# Tuning a minibinder against an Arm DNA-binding domain

The target is an Arm DNA-binding domain-containing protein from Flavobacteriaceae, possibly just one domain of it.

Target sequence: MTSNAKIVLRKKPNKNGLYPLAIRISKNRHSNYHYIGHYIELEYWDEKNIRVRKSHPNAANLNNLLVKKLSEANKMLMDLQAEKTRFIIKSY

Starting minibinder: MSDEQEVAERAKTARGMWNALRDVRERRGIAGKFIDEMSDDEFRFVTTMWSIAMEAFEAAQAQ

A model of the two together, with the target as the first chain:
Amino acid sequence: MTSNAKIVLRKKPNKNGLYPLAIRISKNRHSNYHYIGHYIELEYWDEKNIRVRKSHPNAANLNNLLVKKLSEANKMLMDLQAEKTRFIIKSY
Amino acid sequence: MSDEQEVAERAKTARGMWNALRDVRERRGIAGKFIDEMSDDEFRFVTTMWSIAMEAFEAAQAQ
């Protein structure tokens, strides 16, 4: 199984010109997004390192939250995989 | 129960909600599937359920 969860900044700004931070979970051509409730100016997004730049006033907190949220998404994916293993073992 | 124990229980409750939804995933035939094995409807359902559970977890911690 390939990891299908990524941190992203969505290209869909709100009315104030701010862009939402999210976790993208993807399956082939389809994606669903978990929004973390925070928006930033595009200038603060580090696309190369996939993080909020240190120049942002709340960078440390936002980056910690993003890492935590990515970890939770990966846990969900692992839980689904573990459910498959449990069913196989229990069936014998 | 201390405030720390209560916060820990709420954190478990959010994850407990996700785990309790395993019965729903089983009834829908999703349990035991990798995300890539799901139909589009199953994928949308499971990722939306997870997202809601995480939002509920965050809301509980903000109180």

The site on the target combines a hydrophobic patch (Ile25, Met76, Leu77, Leu80) with polar strand residues (Lys27, His30, Asn32, His34) and a loop bearing Lys84 and Phe87. The 63-residue binder meets it with helix 2, helix 3 and the loop between them.

All structures and outcomes here are computed predictions, and none comes from experiment. Each step changes binder residues in the incumbent, the best design so far.

## Helix 3 and the connecting loop

Step 1 changes Phe34 to Trp and Phe43 to Glu. Phe34, in the loop, touches target Met1, Gln81 and Lys84, while Phe43, in helix 3, lies against target Ile25, Lys27 and neighbouring strand residues. The pair is expected to reduce affinity. No reliable pose emerges; burying a carboxylate where a ring sat may be costly.

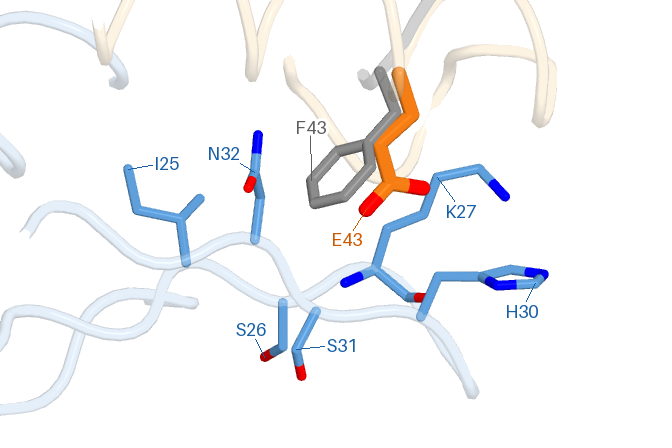
Phe43 to Glu is overlaid on the earlier pose, with the old side chain gray, the new one orange and target residues, including Ile25, Lys27 and Asn32, blue. The close-ups each come from a single predicted structure, whose polar contacts are dashed; only those that persist from model to model count as bonds in the text.

Step 2 changes Asp40 to Ser and Ser51 to Phe in helix 3. Asp40 forms a salt bridge with target Lys27, and Ser51 hydrogen-bonds to target His34. Predicted affinity is about the same, so the incumbent stays. Both interactions vanish, but the pose shifts and Phe51 reaches target Ile25, Ala73 and Met76, perhaps compensating through hydrophobic contact.

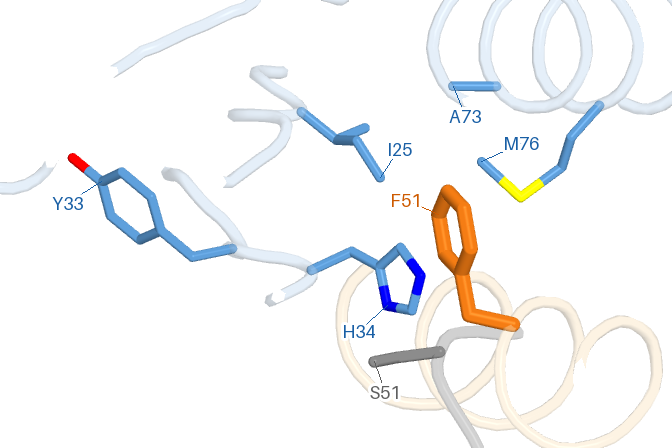
Ser51 to Phe is shown with target Ile25, His34, Ala73 and Met76.

Step 3 changes Phe34 to Glu, beside target Met1, Gln81 and Lys84, and Thr48 to Ile, where helix 3 hydrogen-bonds to target Asn32. Together they are expected to reduce affinity. The binder cannot be placed with confidence, and losing either the ring or the hydroxyl could be responsible.

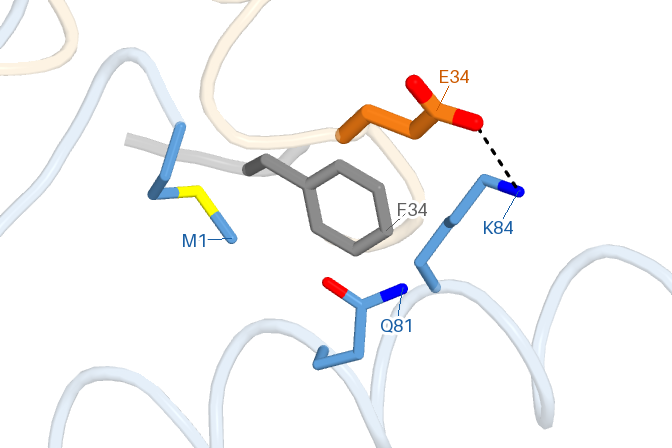
Phe34 to Glu is shown with target Met1, Gln81 and Lys84.

Step 4 changes Trp50 to Tyr and Glu58 to His in helix 3. Trp50 spans target Ile25, His34, Glu72, Ala73 and Met76, and Glu58 pairs with target Lys68 and Lys69. Reduced affinity is expected, with no dependable pose. Tyrosine may underfill the space, and a mostly neutral histidine probably suits the lysines less well.

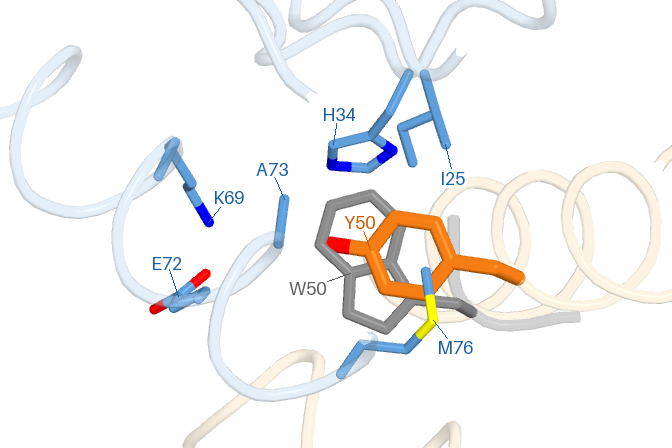
Trp50 to Tyr appears among target Ile25, His34, Glu72 and Met76.

## Helix 2 and the adjoining surface

Step 5 changes Glu26 to Asp, shortening a helix 2 side chain that rests on target Phe87. This alone is expected to reduce affinity. The pose is uncertain, but aspartate's shorter reach and weaker helix preference are plausible causes.

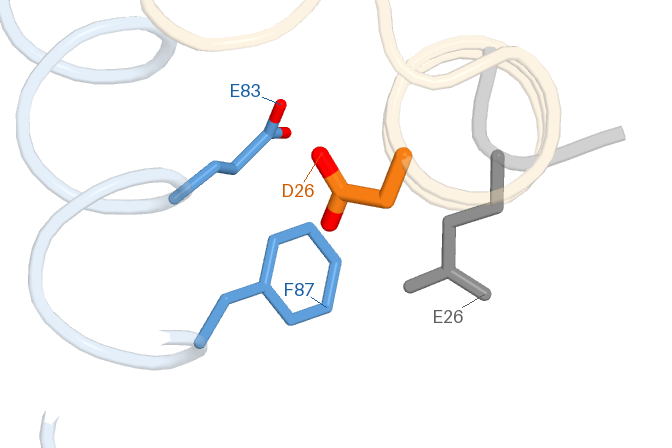
Glu26 to Asp is overlaid on the earlier pose near target Glu83 and Phe87.

Step 6 changes Met38 to Leu, at a loop position touching target Leu80. Expected affinity is essentially unchanged, and methionine stays. Leucine only grazes target Lys27 and Leu80, suggesting that the original contact contributes little.

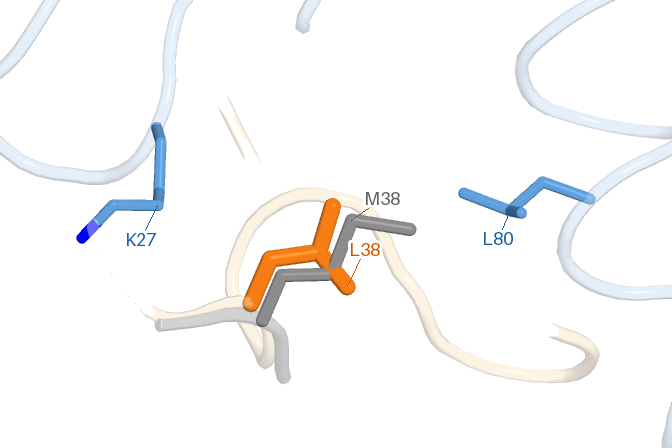
Met38 to Leu is shown with target Lys27 and Leu80.

Step 7 changes Phe34 to Tyr, beside target Gln81 and Lys84, and Phe43 to Met, over the target's strands. The combination is expected to reduce affinity and gives no trustworthy pose. Position 43 may need a flat ring as well as hydrophobicity, although both its replacements accompany changes at 34.

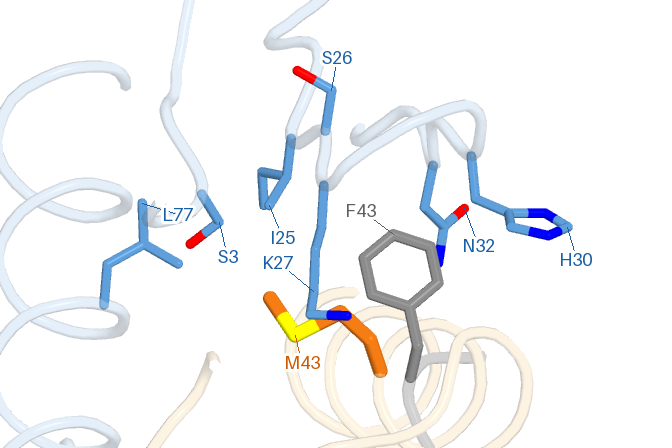
Phe43 to Met appears with target Ile25, Lys27, Asn32 and Leu77.

Step 8 changes Arg25 to Glu and Ser51 to Thr. Arg25, in helix 2, forms a salt bridge with target Glu83, and Ser51 bonds to target His34. Affinity is expected to fall. The new contacts are unresolved, but repulsion between glutamates or a β-branched residue in helix 3 could explain it.

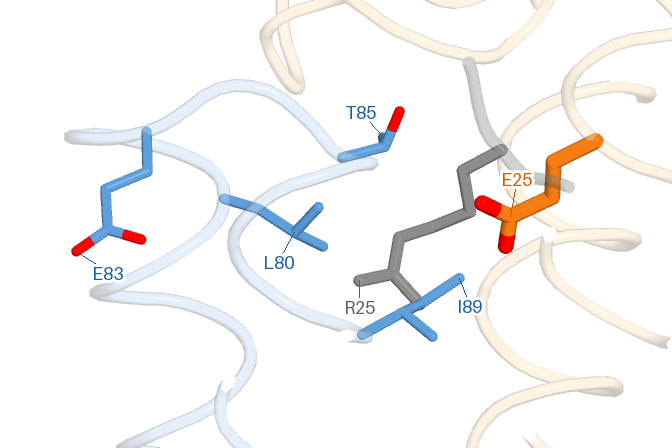
Arg25 to Glu is shown with target Leu80, Glu83 and Ile89.

Step 9 changes Ile35 to Val and Asp36 to Glu in the loop. Ile35 contacts target Leu77 and Leu80, while Asp36 skims target Lys27. Predicted affinity holds about level, and neither change is kept. Val35 now rests on target Lys27 and Glu36 makes only marginal contacts, so the loop seems to accommodate conservative changes.

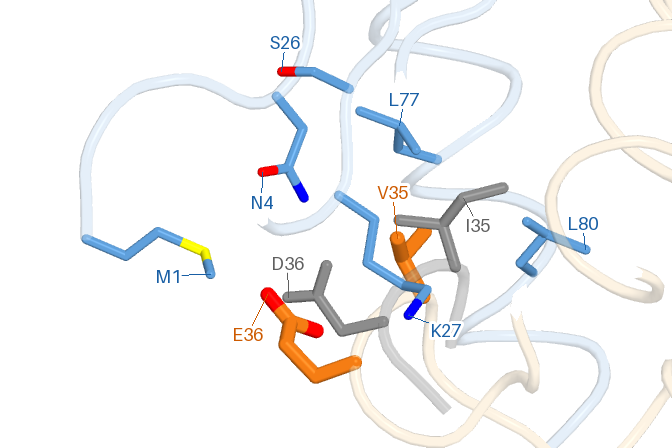
Ile35 to Val and Asp36 to Glu appear with target Lys27, Leu77 and Leu80.

## Along helix 3

Step 10 changes Asp40 to Asn. The aspartate pairs with target Lys27 and hydrogen-bonds to target His30. The change is expected to enhance affinity and enters the incumbent. The neutral amide hydrogen-bonds to both residues, Phe43 reaches target Leu77, and the binder's backbone gains bonds to target Gln81 and Lys84. The benefit may come from this wider reseating.

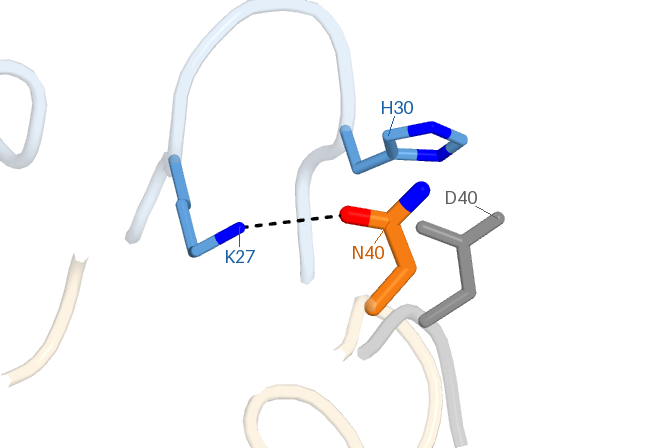
Asp40 to Asn is shown with target Lys27 and His30.

Step 11 changes Glu55 to Asn and Glu58 to Asp. Glu55 hardly reaches target His34 and Tyr35; Glu58 pairs with target Lys69 but lies near the like-charged target Glu72. The pair is expected to enhance affinity greatly, and both are carried forward. Asn55 hydrogen-bonds to the backbone of target Tyr35, Asp58 keeps the salt bridge, and Met54 gains contact with target Glu72. The new bond may anchor this end of the helix, though neither change is tested alone.

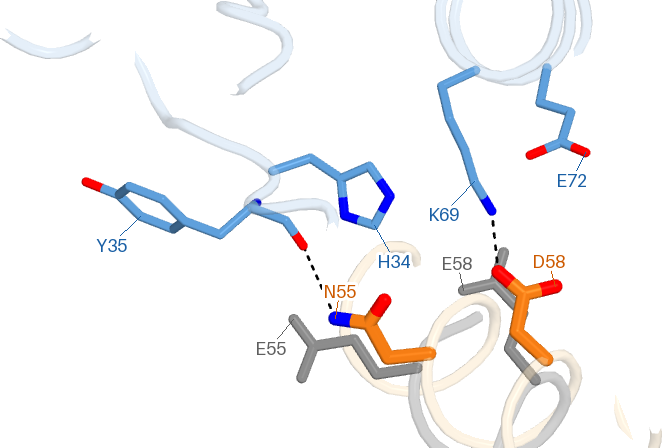
Glu55 to Asn and Glu58 to Asp appear with target His34, Tyr35, Lys69 and Glu72.

Step 12 changes Phe34 to Ser and Thr47 to Ile. Phe34 lies against target Gln81 and Lys84, while Thr47 touches target Ile25 and hydrogen-bonds to target Asn32. A large reduction in affinity is expected. Ser34 retains only target Lys84, Ile47 trades its hydrogen bond for contact with target Met76, and Arg22 approaches both Glu83 and the like-charged Arg86 of the target. These effects cannot be separated here.

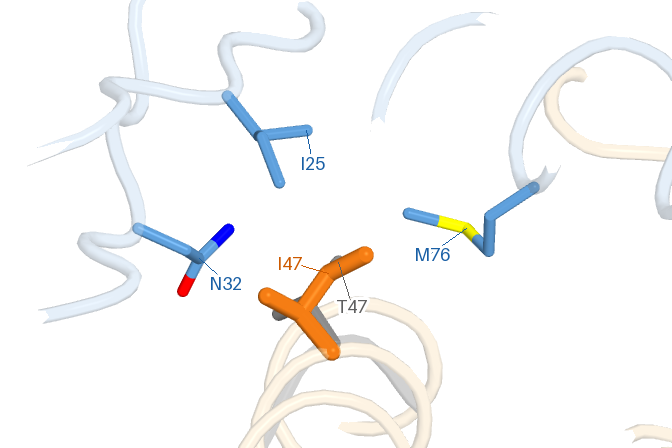
Thr47 to Ile is shown with target Ile25, Asn32 and Met76.

Step 13 changes Asn40 to Asp, at the residue bonded to target His30. This reversal is expected to reduce affinity sharply, even though the salt bridge to target Lys27 returns. Arg44 loses a backbone hydrogen bond to target Asn32, and Arg22 again nears target Arg86. The amide apparently supports a better overall fit, which one added charge pair does not guarantee.

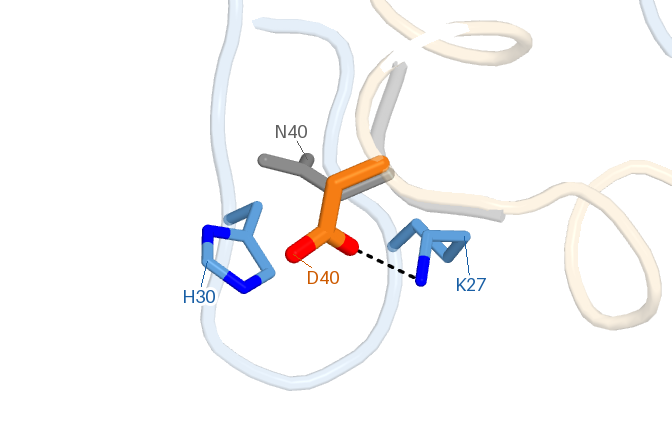
Asn40 to Asp is shown with target Lys27 and His30.

## Helix 2, the loop and the central patch

Step 14 changes Arg25 to Gln and Gly32 to Arg. Arg25 touches target Leu80 and pairs with target Glu83, while Gly32, in the loop, brushes target Glu83, Lys84 and Phe87. The pair is expected to reduce affinity greatly. Gln25 has no lasting contact, and Arg32 leans on target Phe87. Losing the salt bridge or glycine's backbone freedom may outweigh that gain.

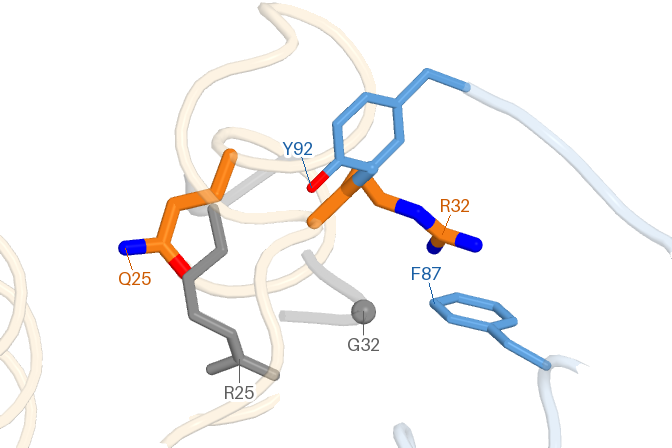
Gly32 to Arg and Arg25 to Gln appear near target Phe87 and Tyr92, with the old binder overlaid on the new pose.

Step 15 changes Arg15 to Glu and Thr47 to Ile. Arg15, in helix 2, has no stable target contact; Thr47 meets target Ile25 and Asn32. Enhanced affinity is expected, and both changes join the incumbent. Ile47 extends to target Met76, plausibly gaining more from burial than it loses in hydrogen bonding. Glu15 also lacks a steady partner but could act through overall charge. Isoleucine by itself is thus unlikely to explain step 12.

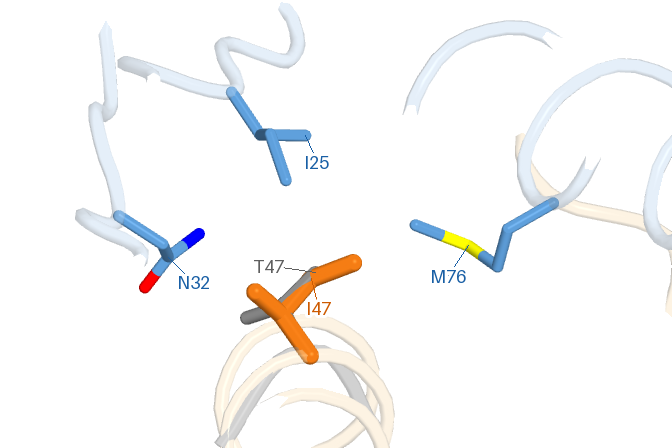
Thr47 to Ile appears beside target Ile25, Asn32 and Met76.

Step 16 changes Arg25 to Leu and Phe34 to Asp. In this incumbent, Arg25 rests on target Phe87 and Phe34 only on target Lys84. Little difference in affinity is expected, and the incumbent stands. Leu25 keeps the Phe87 contact, Asp34 scarcely meets the target, and Trp18 gains target Tyr92. With no salt bridge left to lose at 25, a hydrocarbon side chain may suffice.

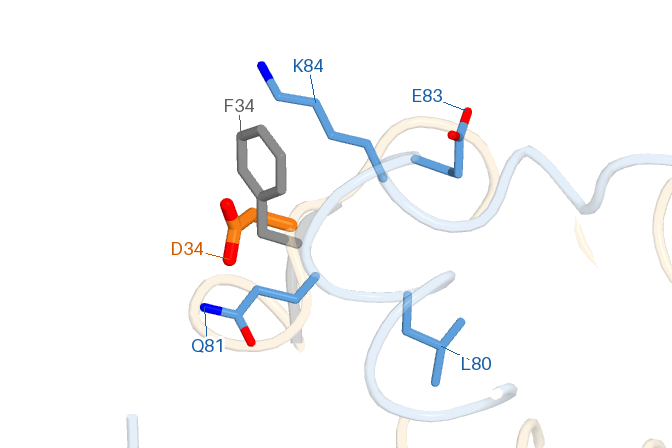
Phe34 to Asp is shown with target Gln81, Glu83 and Lys84.

Step 17 changes Ala14 to Ser, where helix 2 grazes target Lys90, and Phe34 to Thr, against target Lys84. Predicted affinity stays similar, and neither is adopted. Ser14 brushes target Tyr92, and Thr34 makes no persistent contact. The ring seems dispensable in this incumbent, so contacts alone do not explain the large loss in step 12.

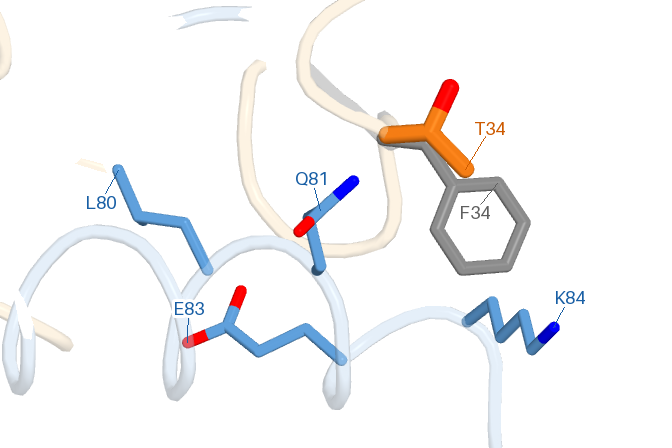
Phe34 to Thr is shown with target Gln81, Glu83 and Lys84.

Step 18 changes Ile35 to Val, at a loop residue surrounded by target Lys27, Leu77, Leu80 and Gln81. Affinity is expected to remain about the same, so isoleucine stays. Valine loses only target Leu77, and the remaining contacts appear sufficient.

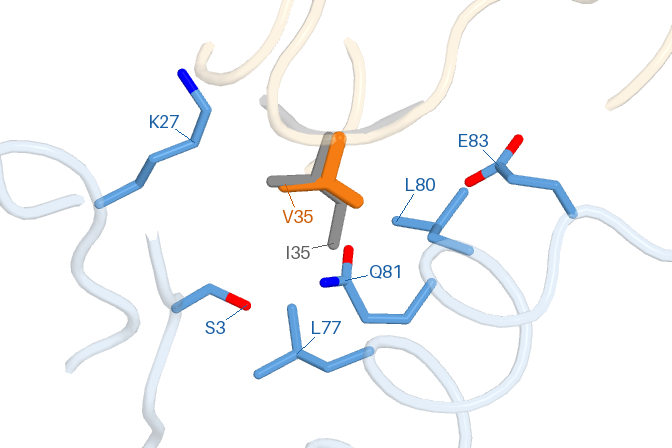
Ile35 to Val appears among target Lys27, Leu77, Leu80 and Gln81.

## The whole interface

The best design is that of step 15, with predicted affinity far above the starting design's. It carries Arg15 to Glu, Asp40 to Asn, Thr47 to Ile, Glu55 to Asn and Glu58 to Asp.

Final sequence: MSDEQEVAERAKTAEGMWNALRDVRERRGIAGKFIDEMSNDEFRFVITMWSIAMNAFDAAQAQ

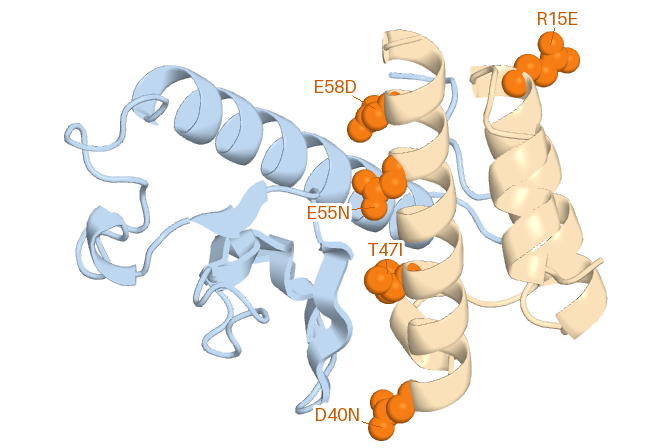
The final complex shows the target in pale blue, the binder in pale orange and the side chains that differ from the start as orange spheres.

The predictions favor a hydrophobic face on helix 3, with aromatic Phe43 and Trp50 and aliphatic Val46 and Ile47 covering target Ile25, Met76, Leu77 and Leu80. Isoleucine or valine at binder position 35 extends this face, while Met17, Trp18, Leu21 and Arg25 meet the target loop from Phe87 to Ile89.

At the edges, they favor a neutral amide at binder position 40 beside target His30, the clearest individual preference. The favored design also has Ser51 bonded to target His34, Asn55 bonded to the backbone of target Tyr35, and an acid at 58 facing target Lys69. Binder position 38 accepts leucine, and 34 tolerates small polar residues in the final background.

The predictions disfavor aspartate at binder position 40 and, in the starting design, at 26. Less certainly, because the evidence comes from paired changes, they argue against replacing Phe43 or Trp50, or breaking the salt bridge between Arg25 and target Glu83 where it forms.